Biochemist: This site mixes oily side chains with lysines, arginines and exposed backbone, so a partner has to cover hydrocarbon without stranding polar groups. It belongs to an RNA polymerase sigma-70 factor from Psychroflexus.

Target: MKLINLHRDLERDIQDAQQHSQKAQYRLYKRFAPKMLSVCRIYISDFHHAEDVMSTAFVKVFKNLKQYENKGSFEGWVRRIMVTTAIDFLRQKKRIEFSTDVVEQFETVEMPSINEWSVEELQGLIDELPEGYKVVFTMHVIDDYTHKAIAKTLRISEATSRSQLFKAKRLLKTKLETLRSSSHGQV

Starting minibinder: MSIYDRLLRRARGALRDAQRKLRAVYARGGGSPEDKAEEARLLYTIFQLIPIIKALAALREEAKK

Backbone model:
């Protein structure tokens, strides 16, 4: 695949796609879709909804491509459109709650040992977070948004953004330390 | 060693392993249907692992407080 990408200039594909070349748009989609699906999937736990959001976001990318100003990386620009589209989806489908009254309760299931731990299990813990915790955690920790940018994007205060992040980290820490206890119990 | 240190070691090891396998796919030319399918699986694994490693590292720093 890298050999195929070496036969294509990213800058040329951007320019051709700006001139409505469907072939260039398809090549840009193929180049970025695997990573951008992962970006959307972190916000949106349902895989098919994450695919739909990614598709919607790519339509926005191509509609606004002439407005790409070469400030920062093209991938970074595409990623920002993915994140904002995912957030818009979450707002439309259900209200994101940022209150402090969410009760820390867990569905009790047998926790895997550390030797049985997998990538899917940590992703599952993130998926189980209250939506406000998940969105703020992902934006700040994974997508490198500042609290100021989160506050602007989500229309919340910076203090609320910091509080949601703290609670998200605390809840995830509690869940992960349950894994540790199960691992020690097997010795 | 903390739980976070152990999970990070496993996640980073899995990432290096997936990256090594992906380089091997490209070294073979990477054009066969089998190679394209393997590339897709490896890219998915890599792109899932990177944010997981970021998350674990952030949680480890929080645990030090």
């Amino acid at each position: 695949m890298k050999l195929i990408n070496l036969h294509r200039d990213l800058e040329r594909d951007i320019q051709d796609a700006q001139q409505h070349s469907q072939k260039a748009q398809y090549r840009l989609y193929k180049r970025f879709a695997p990573k951008m699906l992962s970006v959307c999937r972190i916000y949106i736990s349902d895989f098919h909804h994450a695919e739909d959001v990614m598709s919607t976001a790519f339509v926005k990318v191509f509609k606004n491509l002439k407005q790409y100003e070469n400030k920062g990386s093209f991938e970074g620009w595409v990623r920002r459109i993915m994140v904002t589209t995912a957030i818009d989806f979450l707002r439309q489908k259900k209200r994101i709650e940022f209150s402090t009254d969410v009760v820390e309760q867990f569905e009790t299931v047998e926790m895997p040992s550390i030797n049985e731990w997998s990538v899917e299990e940590l992703q599952g813990l993130i998926d189980e977070l209250p939506e406000g915790y998940k969105v703020v955690f992902t934006m700040h920790v994974i997508d490198d948004y500042t609290h100021k940018a989160i506050a602007k994007t989500l229309r919340i205060s910076e203090a609320t953004s910091r509080s949601q992040l703290f609670k998200a980290k605390r809840l995830l820490k509690t869940k992960l330390e349950t894994l540790r206890s199960s691992s020690h119990g097997q010795v | 060693m903390s739980i976070y240190d152990r999970l990070l070691r496993r996640a980073r090891g899995a990432l290096r392993d997936a990256q090594r396998k992906l380089r091997a796919v490209y070294a073979r030319g990477g054009g066969s249907p089998e190679d394209k399918a393997e590339e897709a699986r490896l890219l998915y694994t890599i792109f899932q692992l990177i944010p997981i490693i970021k998350a674990l590292a952030a949680l480890r720093e929080e645990a030090k407080k």

Structural biologist: All structures and binding changes here are computed predictions, not measurements.

Biochemist: What happens with histidine in place of the binder's Arg6 and tyrosine in place of Gln48?

Structural biologist: Predicted affinity decreases. His6 still touches target Ile114 and eases a like-charge pairing with target Arg180. Tyr48 lies against target Ser38 and Ile42 and hydrogen-bonds to Gln123. These apparent gains leave the loss unexplained.

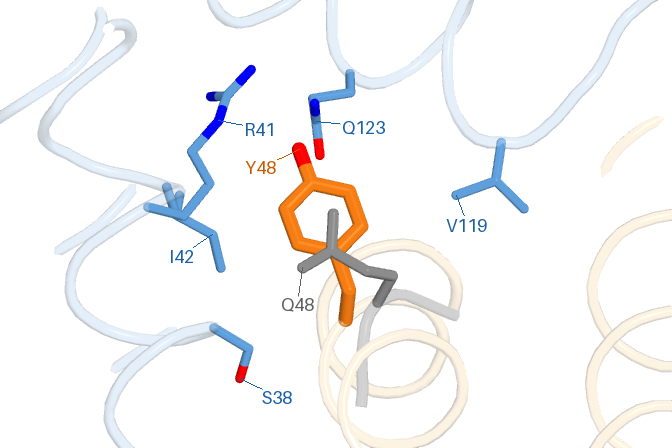
Tyrosine (orange) in place of Gln48 (gray), with target Ser38, Ile42 and Gln123 (blue). These views use one predicted model apiece and draw its polar contacts as dashes; the text counts only contacts that most of the models share.

Biochemist: And lysine in place of Tyr4, with phenylalanine in place of Ala55?

Structural biologist: Predicted binding is greatly reduced. Lys4 only grazes target Leu176, where tyrosine rested. Phe55 keeps alanine's contact with target Phe137 and adds Ile126, Leu172 and Leu176, but binder Leu56 leaves target Leu122. Crowding or the missing tyrosine could be responsible.

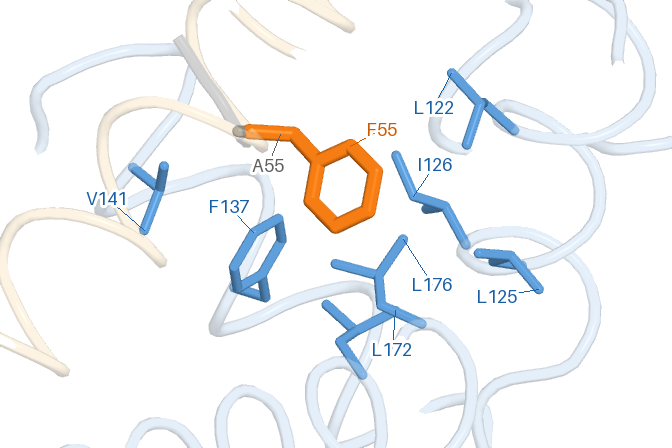
Phenylalanine in place of Ala55, with target Ile126, Phe137, Leu172 and Leu176.

Biochemist: What about valine in place of Tyr4 and tryptophan in place of Leu59?

Structural biologist: The modelled interface deteriorates sharply, with no reliable placement of the binder. Tyr4 covered target Leu176, and Leu59 met target Lys169 and Leu172; either change in size might spoil that fit.

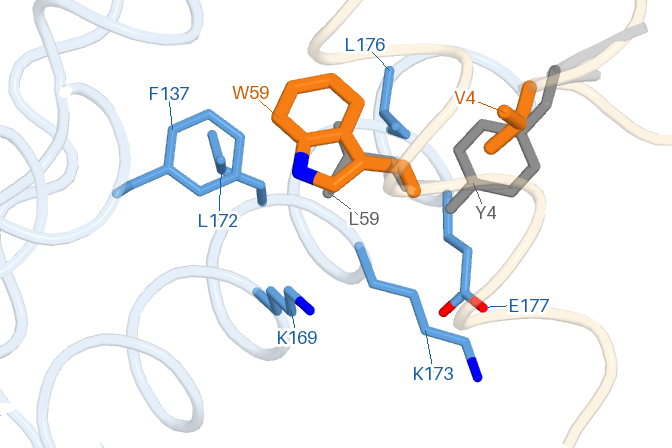
Tryptophan in place of Leu59 and valine in place of Tyr4, with target Leu172 and Leu176.

Biochemist: Arginine in place of Ala11?

Structural biologist: This mutant is predicted to bind more weakly. Alanine hardly reached target Trp117, whereas arginine hydrogen-bonds to its backbone and touches target Leu122. Binder Leu7 and Leu56 lose their respective contacts with those residues, suggesting that arginine displaces useful packing.

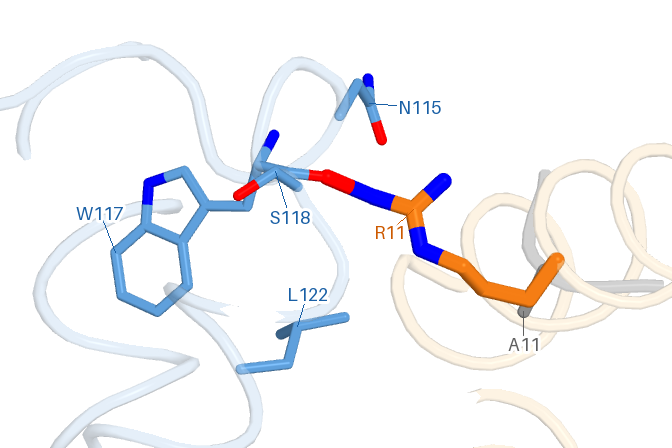
Arginine in place of Ala11, with target Trp117 and Leu122.

Biochemist: Suppose we have arginine in place of both Phe47 and Leu56, and aspartate in place of Glu62?

Structural biologist: Predicted affinity decreases steeply, and the binding geometry is uncertain. Phe47 lay against target Pro34 and Lys35, Leu56 against Leu122, and Glu62 against Lys169. Putting charges at two hydrophobic contacts is a plausible cause.

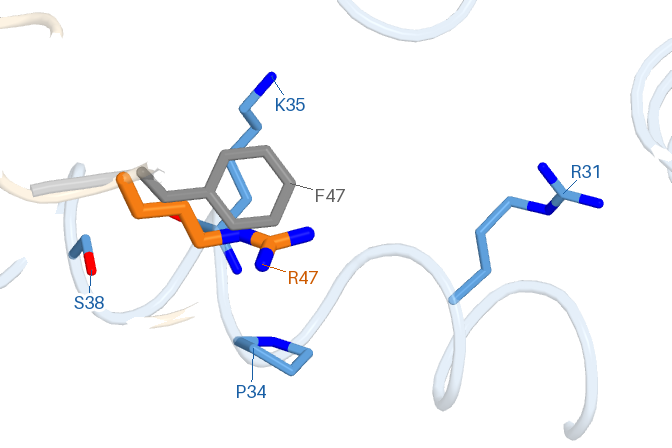
Arginine in place of Phe47, with target Pro34 and Lys35.

Biochemist: Glutamate in place of Tyr4, plus lysine in place of Ala55?

Structural biologist: Predicted binding is much reduced, with no dependable arrangement to inspect. The original residues touched target Leu176 and Phe137, respectively, nonpolar partners that would probably repay little of the cost of stripping water from a charge.

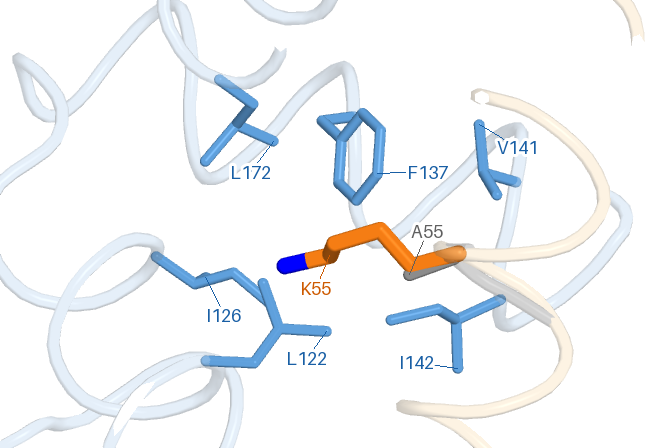
Lysine in place of Ala55, overlaid on the earlier pose, with target Phe137.

Biochemist: How about asparagine in place of Tyr4, tyrosine in place of Arg6 and arginine in place of Leu59?

Structural biologist: The mutant is predicted to bind far more weakly, and its position is unresolved. Packing against target Leu176, Ile114 and Leu172 is at stake all at once, so no single substitution can be blamed.

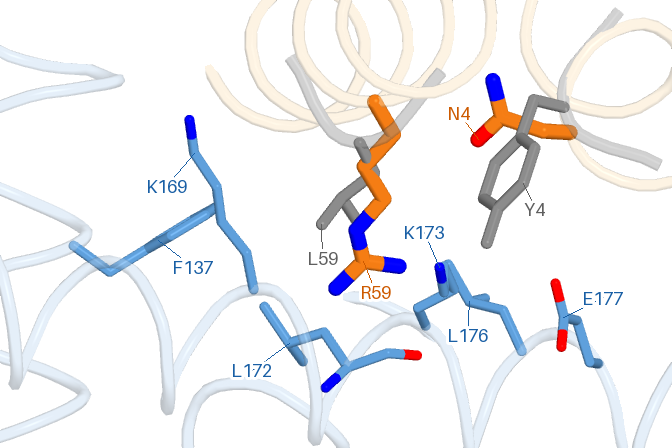
Arginine in place of Leu59 and asparagine in place of Tyr4, overlaid on the earlier pose, with target Leu172 and Leu176.

Biochemist: Leucine in place of Phe47, with arginine in place of Leu56?

Structural biologist: The modelled interface deteriorates severely, leaving no trustworthy contacts. Binder position 47 stays hydrophobic here, which casts suspicion on the charge introduced near target Leu122, though Arg56 is not isolated.

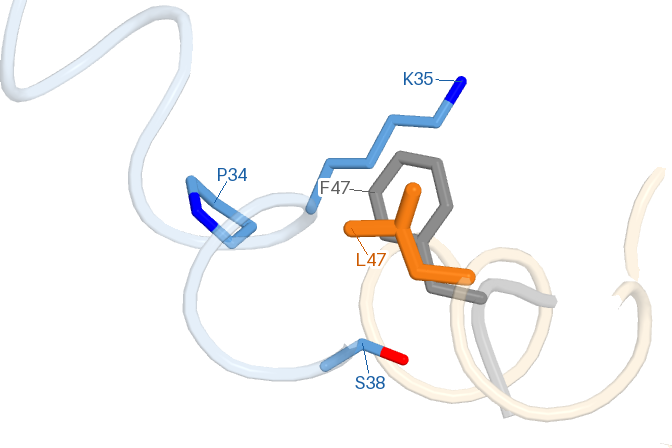
Leucine in place of Phe47, overlaid on the earlier pose, with target Pro34 and Lys35.

Biochemist: Tyrosine in place of Arg10?

Structural biologist: Predicted affinity increases, and this mutant replaces the start as the current lead. Arginine hydrogen-bonded to the target backbone at Asn115 and Trp117. Tyrosine keeps the latter bond and rests against Trp117, Ser118 and Leu122, while binder Ile3 gains target Trp117 and Leu176. A ring seems to suit this largely nonpolar patch.

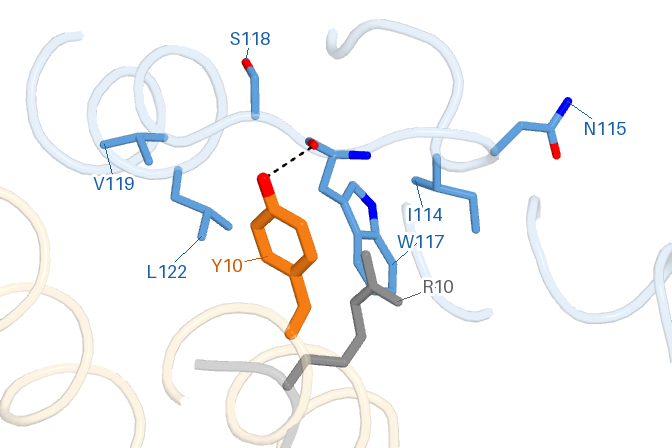
Tyrosine in place of Arg10, with target Trp117, Ser118 and Leu122.

Biochemist: On that background, tryptophan in place of Leu59?

Structural biologist: Predicted binding is sharply reduced. The indole keeps target Leu172 and reaches Leu125 and Ile126, but gives up Lys169. Elsewhere, binder Ile3 loses target Leu176, and binder Phe47 its backbone hydrogen bond to target Ser38. The bulky ring may lever the helices out of position.

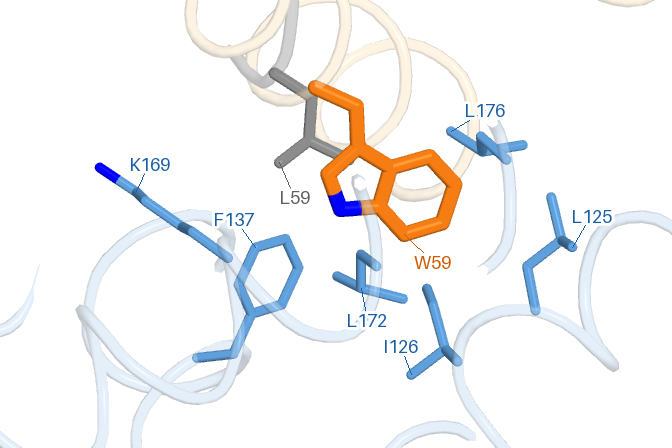
Tryptophan in place of Leu59, with target Leu125, Ile126 and Leu172.

Biochemist: What of histidine in place of Phe47 and tyrosine in place of Ala58?

Structural biologist: The modelled interface improves, and both join the current lead. Alanine only brushed target Val141; tyrosine spans Phe137, Val141 and Lys169. His47 retains target Lys35 and the backbone bond to Ser38 but loses Pro34. Tyrosine's added coverage could explain the gain, although the two effects cannot be separated.

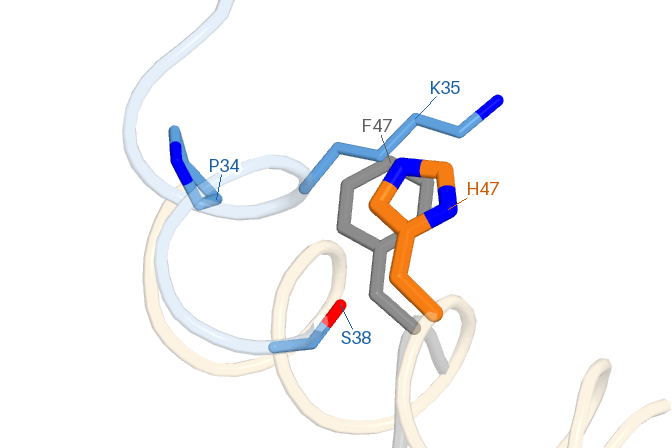
Histidine in place of Phe47, with target Pro34, Lys35 and Ser38.

Biochemist: Methionine in place of Leu43, phenylalanine in place of Lys54 and tyrosine in place of Ala63?

Structural biologist: Predicted affinity decreases greatly. Met43 preserves contact with target Pro34, and Tyr63 newly engages target Lys169 and Lys173. Phe54 touches target Val141 but forfeits lysine's salt bridge to Asp144 and hydrogen bond to the Ile142 backbone, a loss that may outweigh the additions.

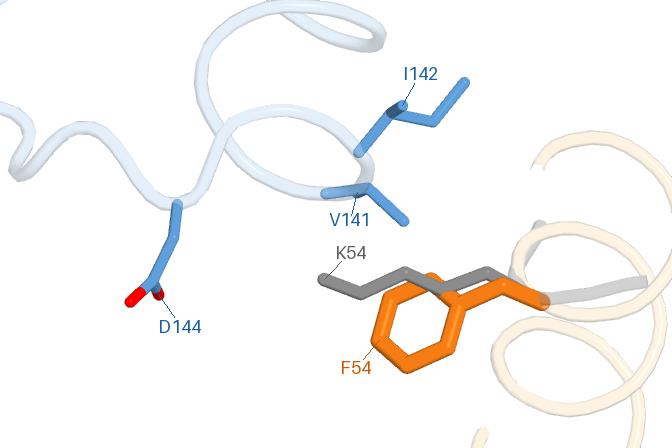
Phenylalanine in place of Lys54, with target Val141, Ile142 and Asp144.

Biochemist: And phenylalanine in place of Tyr10, glutamine in place of Pro51 and tyrosine in place of Glu62?

Structural biologist: This mutant is predicted to bind more tightly and becomes the current lead. Phe10 keeps tyrosine's packing without its hydrogen bond. Gln51 retains proline's contacts with target Ile42 and Ile142, adds a hydrogen bond to the Ser38 backbone, and may suit a helix better. Tyr62 trades a salt bridge with target Lys169 for packing along both Lys169 and Lys173. Any of these could contribute.

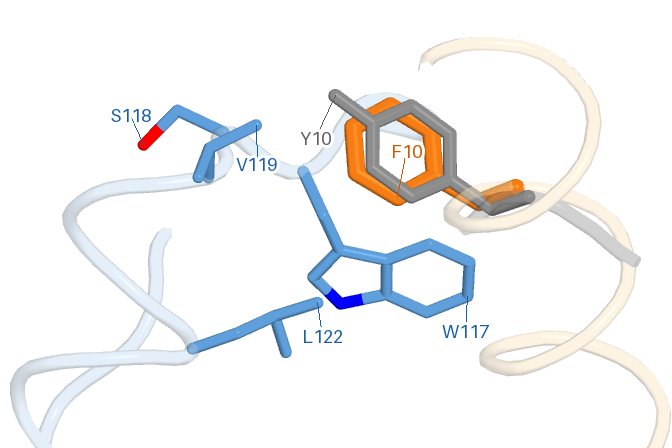
Phenylalanine in place of Tyr10, with target Trp117, Ser118 and Leu122.

Biochemist: Valine in place of Phe10, with asparagine in place of Gln51?

Structural biologist: Predicted binding is essentially unchanged, so the current lead stands. Val10 keeps target Trp117 but swaps Ser118 and Leu122 for Ile114 and Asn115. Asn51 keeps the packing and loses the hydrogen bond. New contacts from binder Leu7 to target Ile114 and Leu176 may compensate.

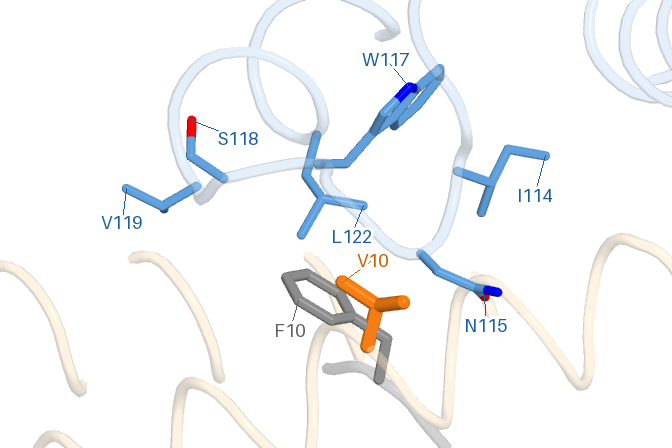
Valine in place of Phe10, with target Ile114, Asn115 and Trp117.

Biochemist: Methionine in place of Leu59?

Structural biologist: Predicted affinity stays about level, and leucine remains. Methionine keeps target Phe137, Lys169 and Leu172 and adds Lys173 and Leu176. Its slim, flexible chain presumably fits where tryptophan's rigid ring is disruptive.

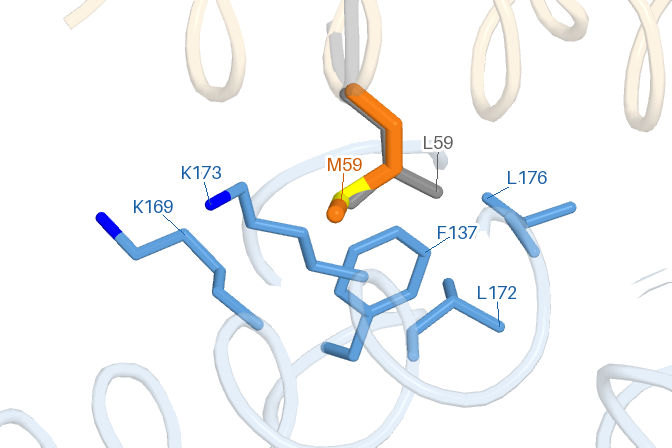
Methionine in place of Leu59, with target Phe137, Lys169 and Leu172.

Biochemist: Which design ranks best overall?

Structural biologist: The one carrying Phe10, His47, Gln51, Tyr58 and Tyr62, whose predicted binding is greatly improved over the start: MSIYDRLLRFARGALRDAQRKLRAVYARGGGSPEDKAEEARLLYTIHQLIQIIKALAYLREYAKK

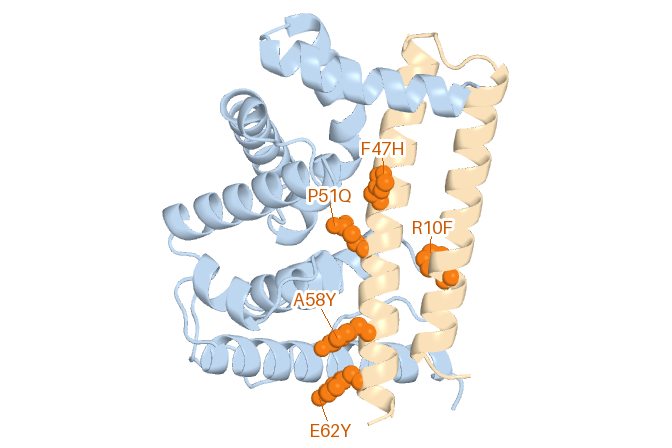
The final complex, with the target pale blue, the binder pale orange and side chains that differ from the start as orange spheres.

Biochemist: So what does this target want?

Structural biologist: The predictions favor an uncharged packing residue at binder position 10 against target Trp117; a ring serves but may not be essential. They favor a medium-sized hydrophobe at 59, leucine or methionine, against target Phe137 and Leu172.

Combined substitutions give more tentative support to tyrosines at 58 and 62 along target Lys169, an amide at 51 beside target Ile42 and Ile142, and keeping Tyr4 on target Leu176, Lys54 paired with target Asp144, and position 55 small. The predictions argue against tryptophan at 59, arginine at 11 and, less certainly, charges at binder positions 4, 55, 56 and 59. Added contacts can accompany weaker predicted binding, so a larger side chain should be judged by what it displaces as well as what it touches.